User: What is the target, and where does the binder sit on it?

Expert: It is an Actinomycetes protein containing the C-terminal domain of the microcin J25-processing protein McjB. The site spans helices, strands and loops, mixing hydrophobic side chains with exposed backbone and positive charges.

User: The target sequence is: MKARATALVKPAGNTFSGLPAAFSVLVAKVLGRQSPHRIRRVLTAVSRGARPATLAEAEAAHRAVLGSSVMMAGDGCLPRSIAVALLCRLRGRWPTWHVGAQIHPFRAHSWVVAEGVAVGETGDMSRWKSLITVGSQGDPR

The starting binder, a nanobody, is: QLQLVESGGGLVQAGGSMRLSCAASRNIAMSLYGWHRQAPGKQRELVAKIFDRDTYYADSVKGRFTISRDNTKNTVYLQMNSLKVEDTAVYYCAADDLYNNADYWGQGTQVTVSS

Predicted complex (target, then binder):
């Protein structure tokens, strides 16, 4: 992480405005070391009751996570995507969380989707097959 | 850090079978594992990949090779059946860890298929 990894204090100078993001990143880093089954189970439980995140909400969470001093340059897509989902949850929302793979080249990745848009991702997302999905619990019916 | 150690290579006659193992030094449940091979004078090529239960095989090995994973042993396997002389190569285990987006490679194990 280039300039963002050194942004411990925003130009506005308030590290306490980043406390929910820092908390989400810390939890995400612990959870991200767990098995796929455990991660899926925990995120499903945590997402319960949350409304779907809008794109603007998910993008704001994504920026806050990337700007957090707890998010280190060596932290990959998995703790990042979990942190984004958790921060949205702290704000009463849930983006659809994914772990997936693409066919060619065969790669694995983790991301979130809000309003049909993969947040913070570039390129053609149609190549990605979601292998684990945790959406909001959706409409009751 | 993560270390990958391949084993199971050696000499085998064409038409034979061989099983390669890749033991990981830690459990990395959220990772893509793959087997690659490099024959003399050739570019390294992907042979098979596994993520959770999703698998992929190169056309040259479909129906003959099977990749599998034993999470209790932190080990990924490549079962190679109906071996051909063209399968002779150094086989490398690789892992793509989603936690840190780092990739890891083993040292390789030689597989030699004689006619």

How should I read the results?

Expert: Every structure and binding change here is a computational prediction, not an observation. Numbering runs sequentially along each chain, with no antibody scheme, and swaps are always in the binder.

User: Does K49N+D54L+D96A+N100E make the binder less effective?

Expert: No, it is predicted to be about equally effective, so the start remains the current lead. Binder positions 54 and 96 lose salt bridges to target K129 and R107, and position 49 loses a hydrogen bond to the target's F106 backbone. A new salt bridge from binder E100 to target R33 may partly compensate.

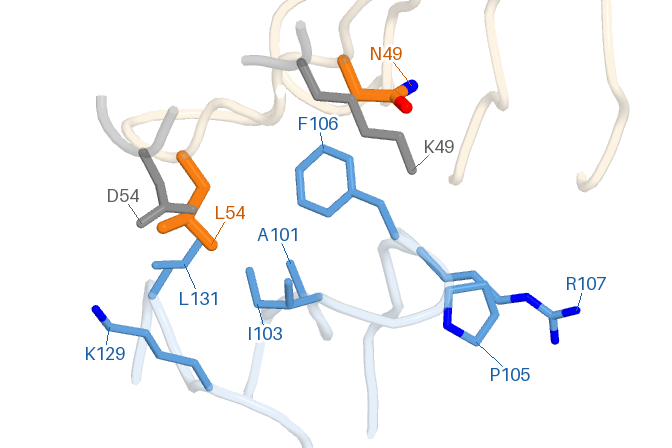
D54L and K49N near target F106, K129 and L131, with old side chains gray, new ones orange and target residues blue. Only one of the repeated predictions is pictured each time, with dashes for its possible hydrogen bonds; only those that persist from model to model count as bonds in the text.

User: Does the Y99N+N101D design retain less affinity than the current lead?

Expert: No, it holds more in the prediction and takes over. In CDR3, the smaller N99 gives up tyrosine's contacts with target K29, R33 and P79 but hydrogen-bonds to the target's G32 backbone. Binder D101 keeps asparagine's contacts with target G76 and C77. Its negative charge may suit this basic site, though neither swap is isolated.

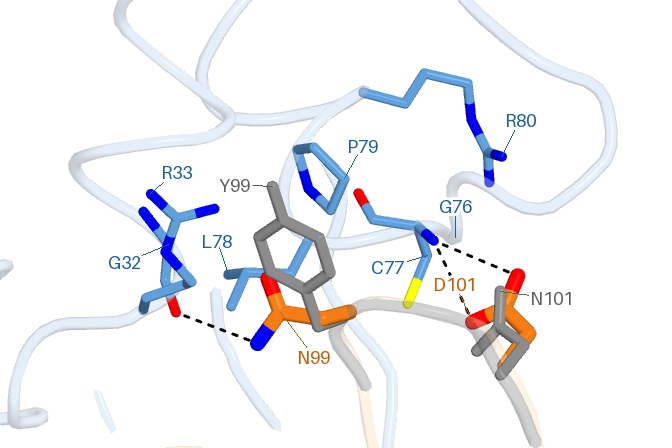
Y99N and N101D near target G32, G76 and C77.

User: What does L32I do to the strength of the complex?

Expert: It greatly weakens the modelled complex. In CDR1, L32 rests against target F106, R107 and A108, whereas isoleucine misses R107. Both are equally large and hydrophobic, so shape probably matters: branching next to the backbone may fit poorly here.

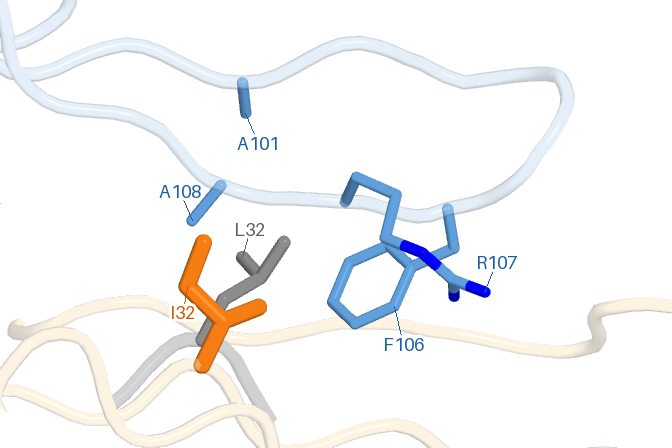
L32I beside target F106, R107 and A108.

User: Is A29L+L98M+N99G+A102G better, worse or the same for binding?

Expert: Worse than the current lead, by prediction. Binder L29 gains contact with target Q34 and S35, but G99 loses the hydrogen bond to target G32, and binder D101 lets go of target C77. Two new glycines may also loosen CDR3, making its bound shape costlier to adopt.

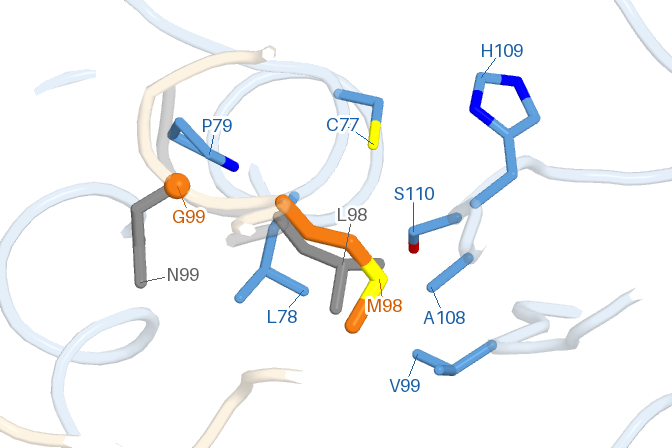
L98M and N99G near target C77, L78 and H109.

User: Would you expect L98M alone to help the binder engage?

Expert: No, predicted engagement seems unaffected. Methionine keeps leucine's packing against target C77, L78, A108 and H109, adding target V99 and a backbone hydrogen bond to C77. That suggests the previous setback involves the accompanying swaps. The current lead keeps leucine.

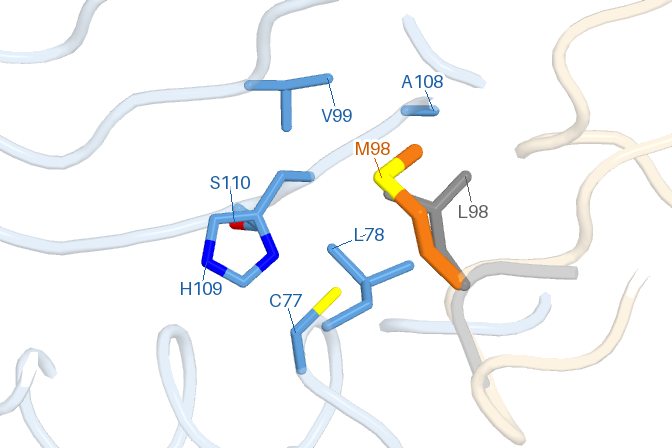
L98M among target C77, L78, V99 and A108.

User: K49R: keep or toss, binding-wise?

Expert: Keep; predicted binding improves, making this the current lead. This CDR2 side chain moves from target F106 to A101 and lies near the like-charged target K129, while binder D103 loses a salt bridge to target R107. These contacts do not explain the gain.

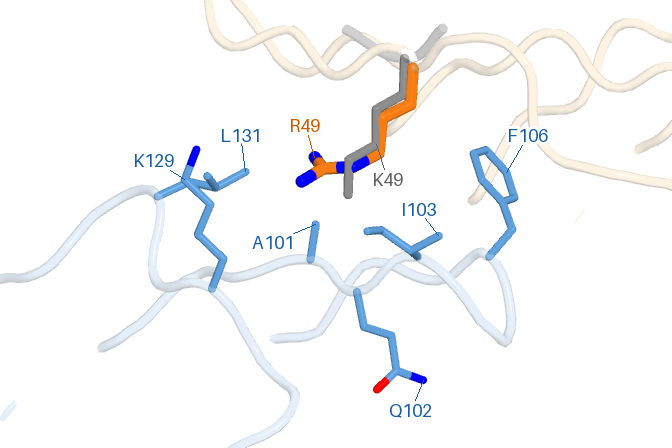
K49R near target A101, F106 and K129.

User: Does A29F+D54V+N99Q+N100R render the binder less effective?

Expert: Yes, it is computed to be less effective. Binder R100 gains a salt bridge with target D75, and F29 settles against target Q34 and S35. However, binder V54 cannot keep the salt bridge to target K129, and binder L32, H36 and L46 each lose some packing. The losses may outweigh the gains, with no single swap clearly responsible.

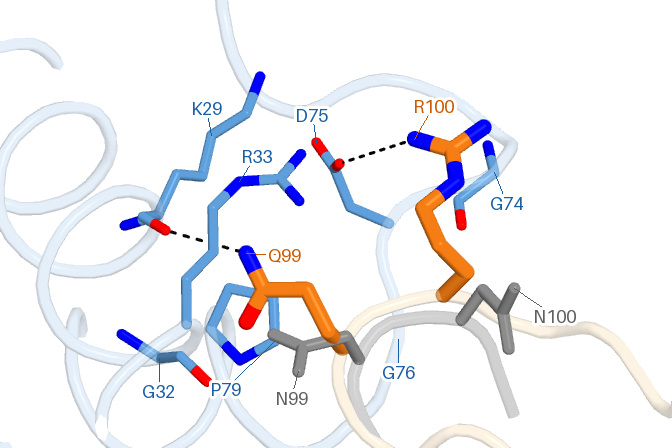
N99Q and N100R near target K29, G32, G74 and D75.

User: Does the A29I+Y33I+F51M+N100Y design retain less affinity than the current lead?

Expert: Yes, its predicted affinity is far lower. In CDR2, F51 covers a hydrophobic patch formed by target P36, V99, L131 and I132, of which methionine reaches only L131. Losing that broad ring is a plausible cause, although the swaps come together. New contacts from binder I29 to target S35 and P36, and binder Y100 to target R33, do not rescue the design.

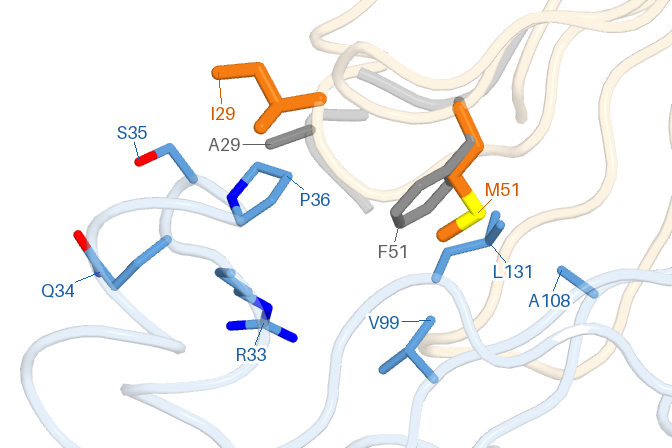
F51M and A29I near target S35, P36, V99 and L131.

User: What does A29R+Y33V+N100R+D103L do to the strength of the complex?

Expert: It strengthens the modelled complex, and this design becomes the current lead. Where alanine only grazes the target, R29 hydrogen-bonds to the target's R33 backbone and leans on S35. Binder L103 adds hydrophobic contact with target F106, and binder D96 gains a salt bridge to target R107. Binder positions 33 and 100 remain peripheral, but the credit belongs to the set.

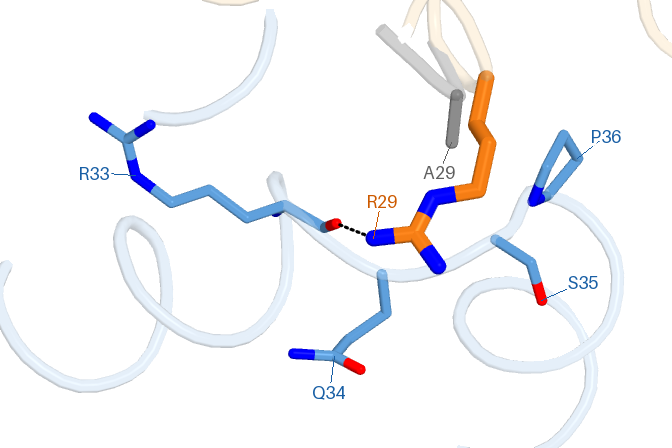
A29R beside target R33, Q34 and S35.

User: Would you expect N99Y to help engagement?

Expert: No, computed engagement is about unchanged, so asparagine stays. Tyrosine again spreads over target K29, G32, R33 and P79, while binder F51 loses target P36. Both residues hydrogen-bond through their backbone to target G76. The tie hints that N101D matters in the earlier gain, though the surrounding sequence now differs.

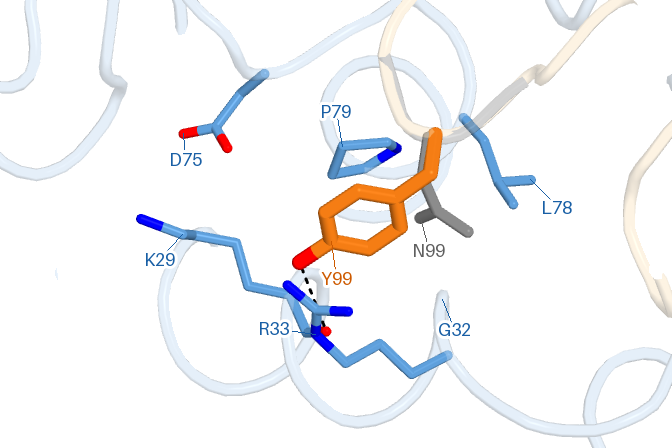
N99Y near target K29, G32, R33 and P79.

User: F51S+A94V: keep or toss?

Expert: Toss; predicted binding worsens sharply. Small, polar serine leaves the hydrophobic patch and merely brushes target L131, while binder position 94 touches target F106 either way. Binder R53 also ends up near the like-charged target R40. As with methionine, the lost ring is the likeliest cause, though it is not isolated.

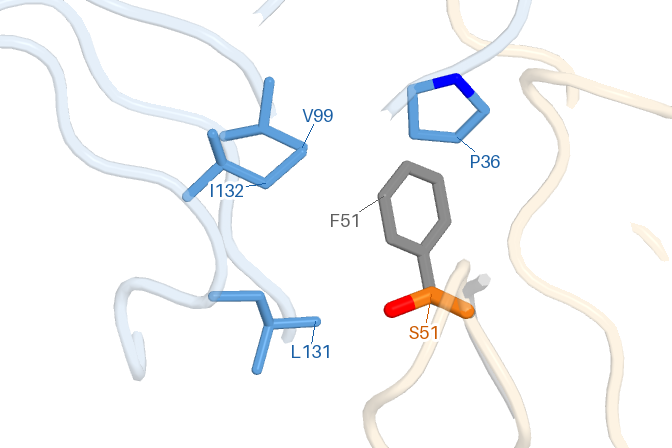
F51S with target P36, V99, L131 and I132.

User: Is L32P+N99H better, worse or the same as the current lead?

Expert: Worse, in predicted binding. Binder L32 contacts target A101, F106, R107 and A108; proline keeps only A108 and may also constrain CDR1. Binder H99 preserves asparagine's hydrogen bonds and adds packing, so suspicion falls mainly on the proline.

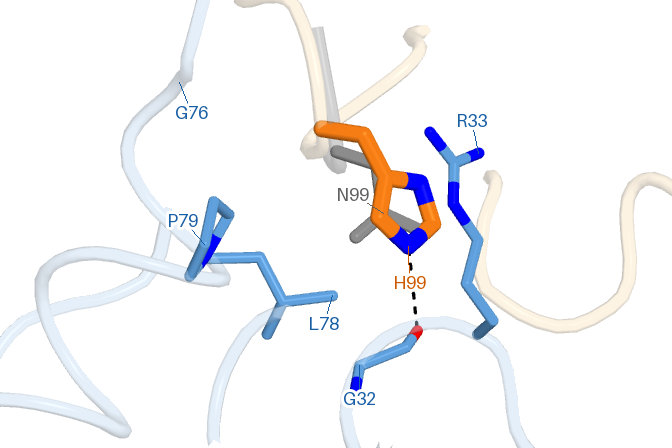
N99H near target G32, R33, G76 and L78.

User: Should L98M+N99Q help the binder engage?

Expert: No, engagement is expected to stay about the same, and neither swap carries forward. Binder Q99 makes the same hydrogen bonds to target G32 and G76, and M98 keeps the backbone pairing with target C77 and L78. Preserving that network probably explains the tolerance.

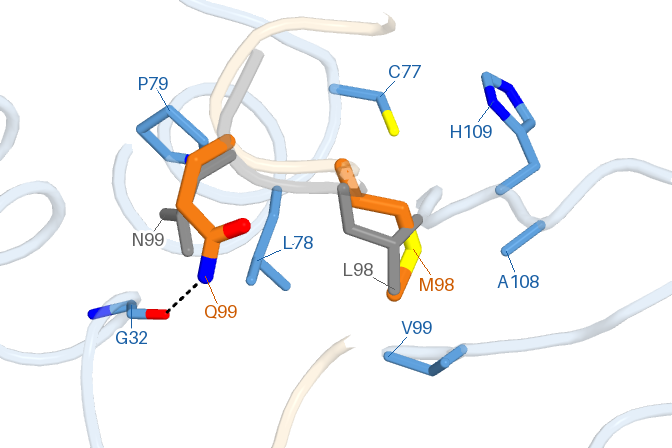
L98M and N99Q near target G32, C77 and L78.

User: L98V+R100Y: keep or toss, binding-wise?

Expert: Either; predicted binding hardly moves, so the current lead stands. The smaller V98 still pairs with the backbone of target C77 and L78 and reaches target A108 and H109. Binder position 100 only skims target G74 and G76 with either side chain.

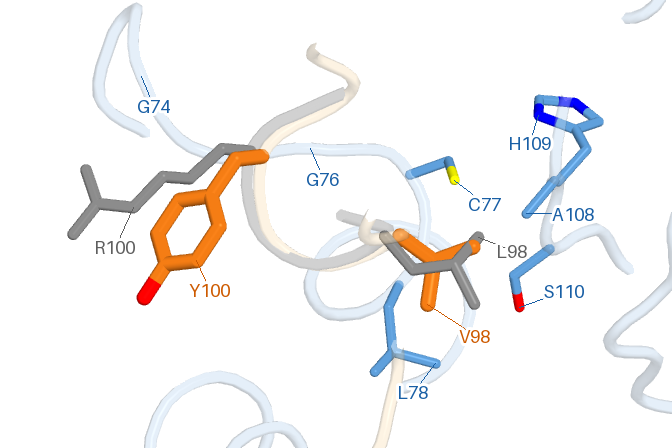
L98V and R100Y near target G74, G76, C77 and H109.

User: Does R29L+L32V+R49Y+L103W make the binder less effective?

Expert: Yes, far less effective in the prediction. Binder L29 loses the hydrogen bond to target R33, and V32 loses target A101 and R107. Binder Y49 touches target A101 and F106, but binder positions 94 and 103 lose their packing against F106. Valine branches like isoleucine, echoing L32I, though any of these swaps could contribute.

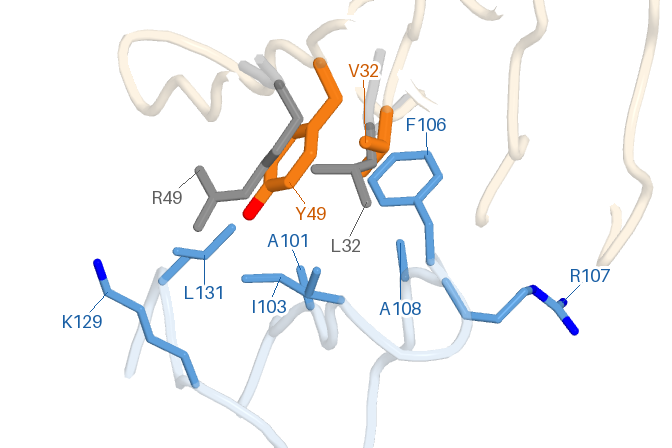
R49Y and L32V near target A101, F106 and R107.

User: Does the D52V+D96W design retain less affinity than the current lead?

Expert: No, its computed affinity is about the same, and the swaps are not adopted. Binder W96 forfeits the salt bridge to target R107 but lies against R107 and A108, keeping the hydrogen bond to the latter's backbone. Binder V52 adds target L131 and I132 to its contact with P36. Extra hydrophobic packing may offset the lost charge pair.

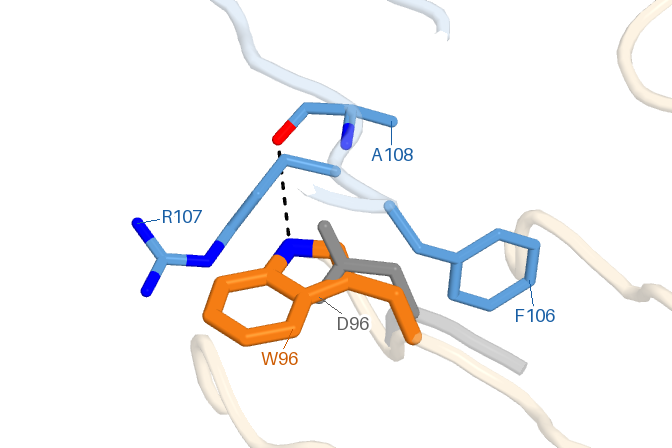
D96W beside target F106, R107 and A108.

User: Which design comes out best overall?

Expert: The one carrying A29R+Y33V+K49R+Y99N+N100R+N101D+D103L. It is predicted to bind far better than the start, and its interface is modelled with confidence.

Its sequence is: QLQLVESGGGLVQAGGSMRLSCAASRNIRMSLVGWHRQAPGKQRELVARIFDRDTYYADSVKGRFTISRDNTKNTVYLQMNSLKVEDTAVYYCAADDLNRDALYWGQGTQVTVSS

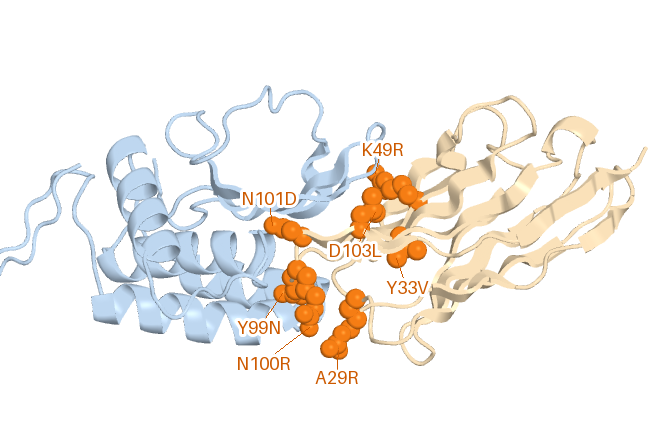
The whole final complex, with the target pale blue, the binder pale orange and side chains that differ from the start as orange spheres.

User: What does this target want from a binder?

Expert: The predictions favor two hydrophobic anchors: leucine at binder position 32, against target A101, F106, R107 and A108, and phenylalanine at 51, over target P36, V99, L131 and I132. They prefer arginine to lysine at binder position 49. Binder R29 and D101, which hydrogen-bond to target backbone, and L103, against target F106, are favored as parts of combined swaps.

CDR3 holds the backbone of target G76, C77 and L78 and allows some variety: leucine, methionine or valine at binder position 98, and asparagine, glutamine or tyrosine at 99. The salt bridge from binder D96 appears replaceable alongside other swaps.

The predictions argue against isoleucine at binder position 32 and, from combined swaps, against valine or proline there, methionine or serine at 51, and paired glycines at 99 and 102. Added contacts at the rim do not appear to make up for a disturbed anchor.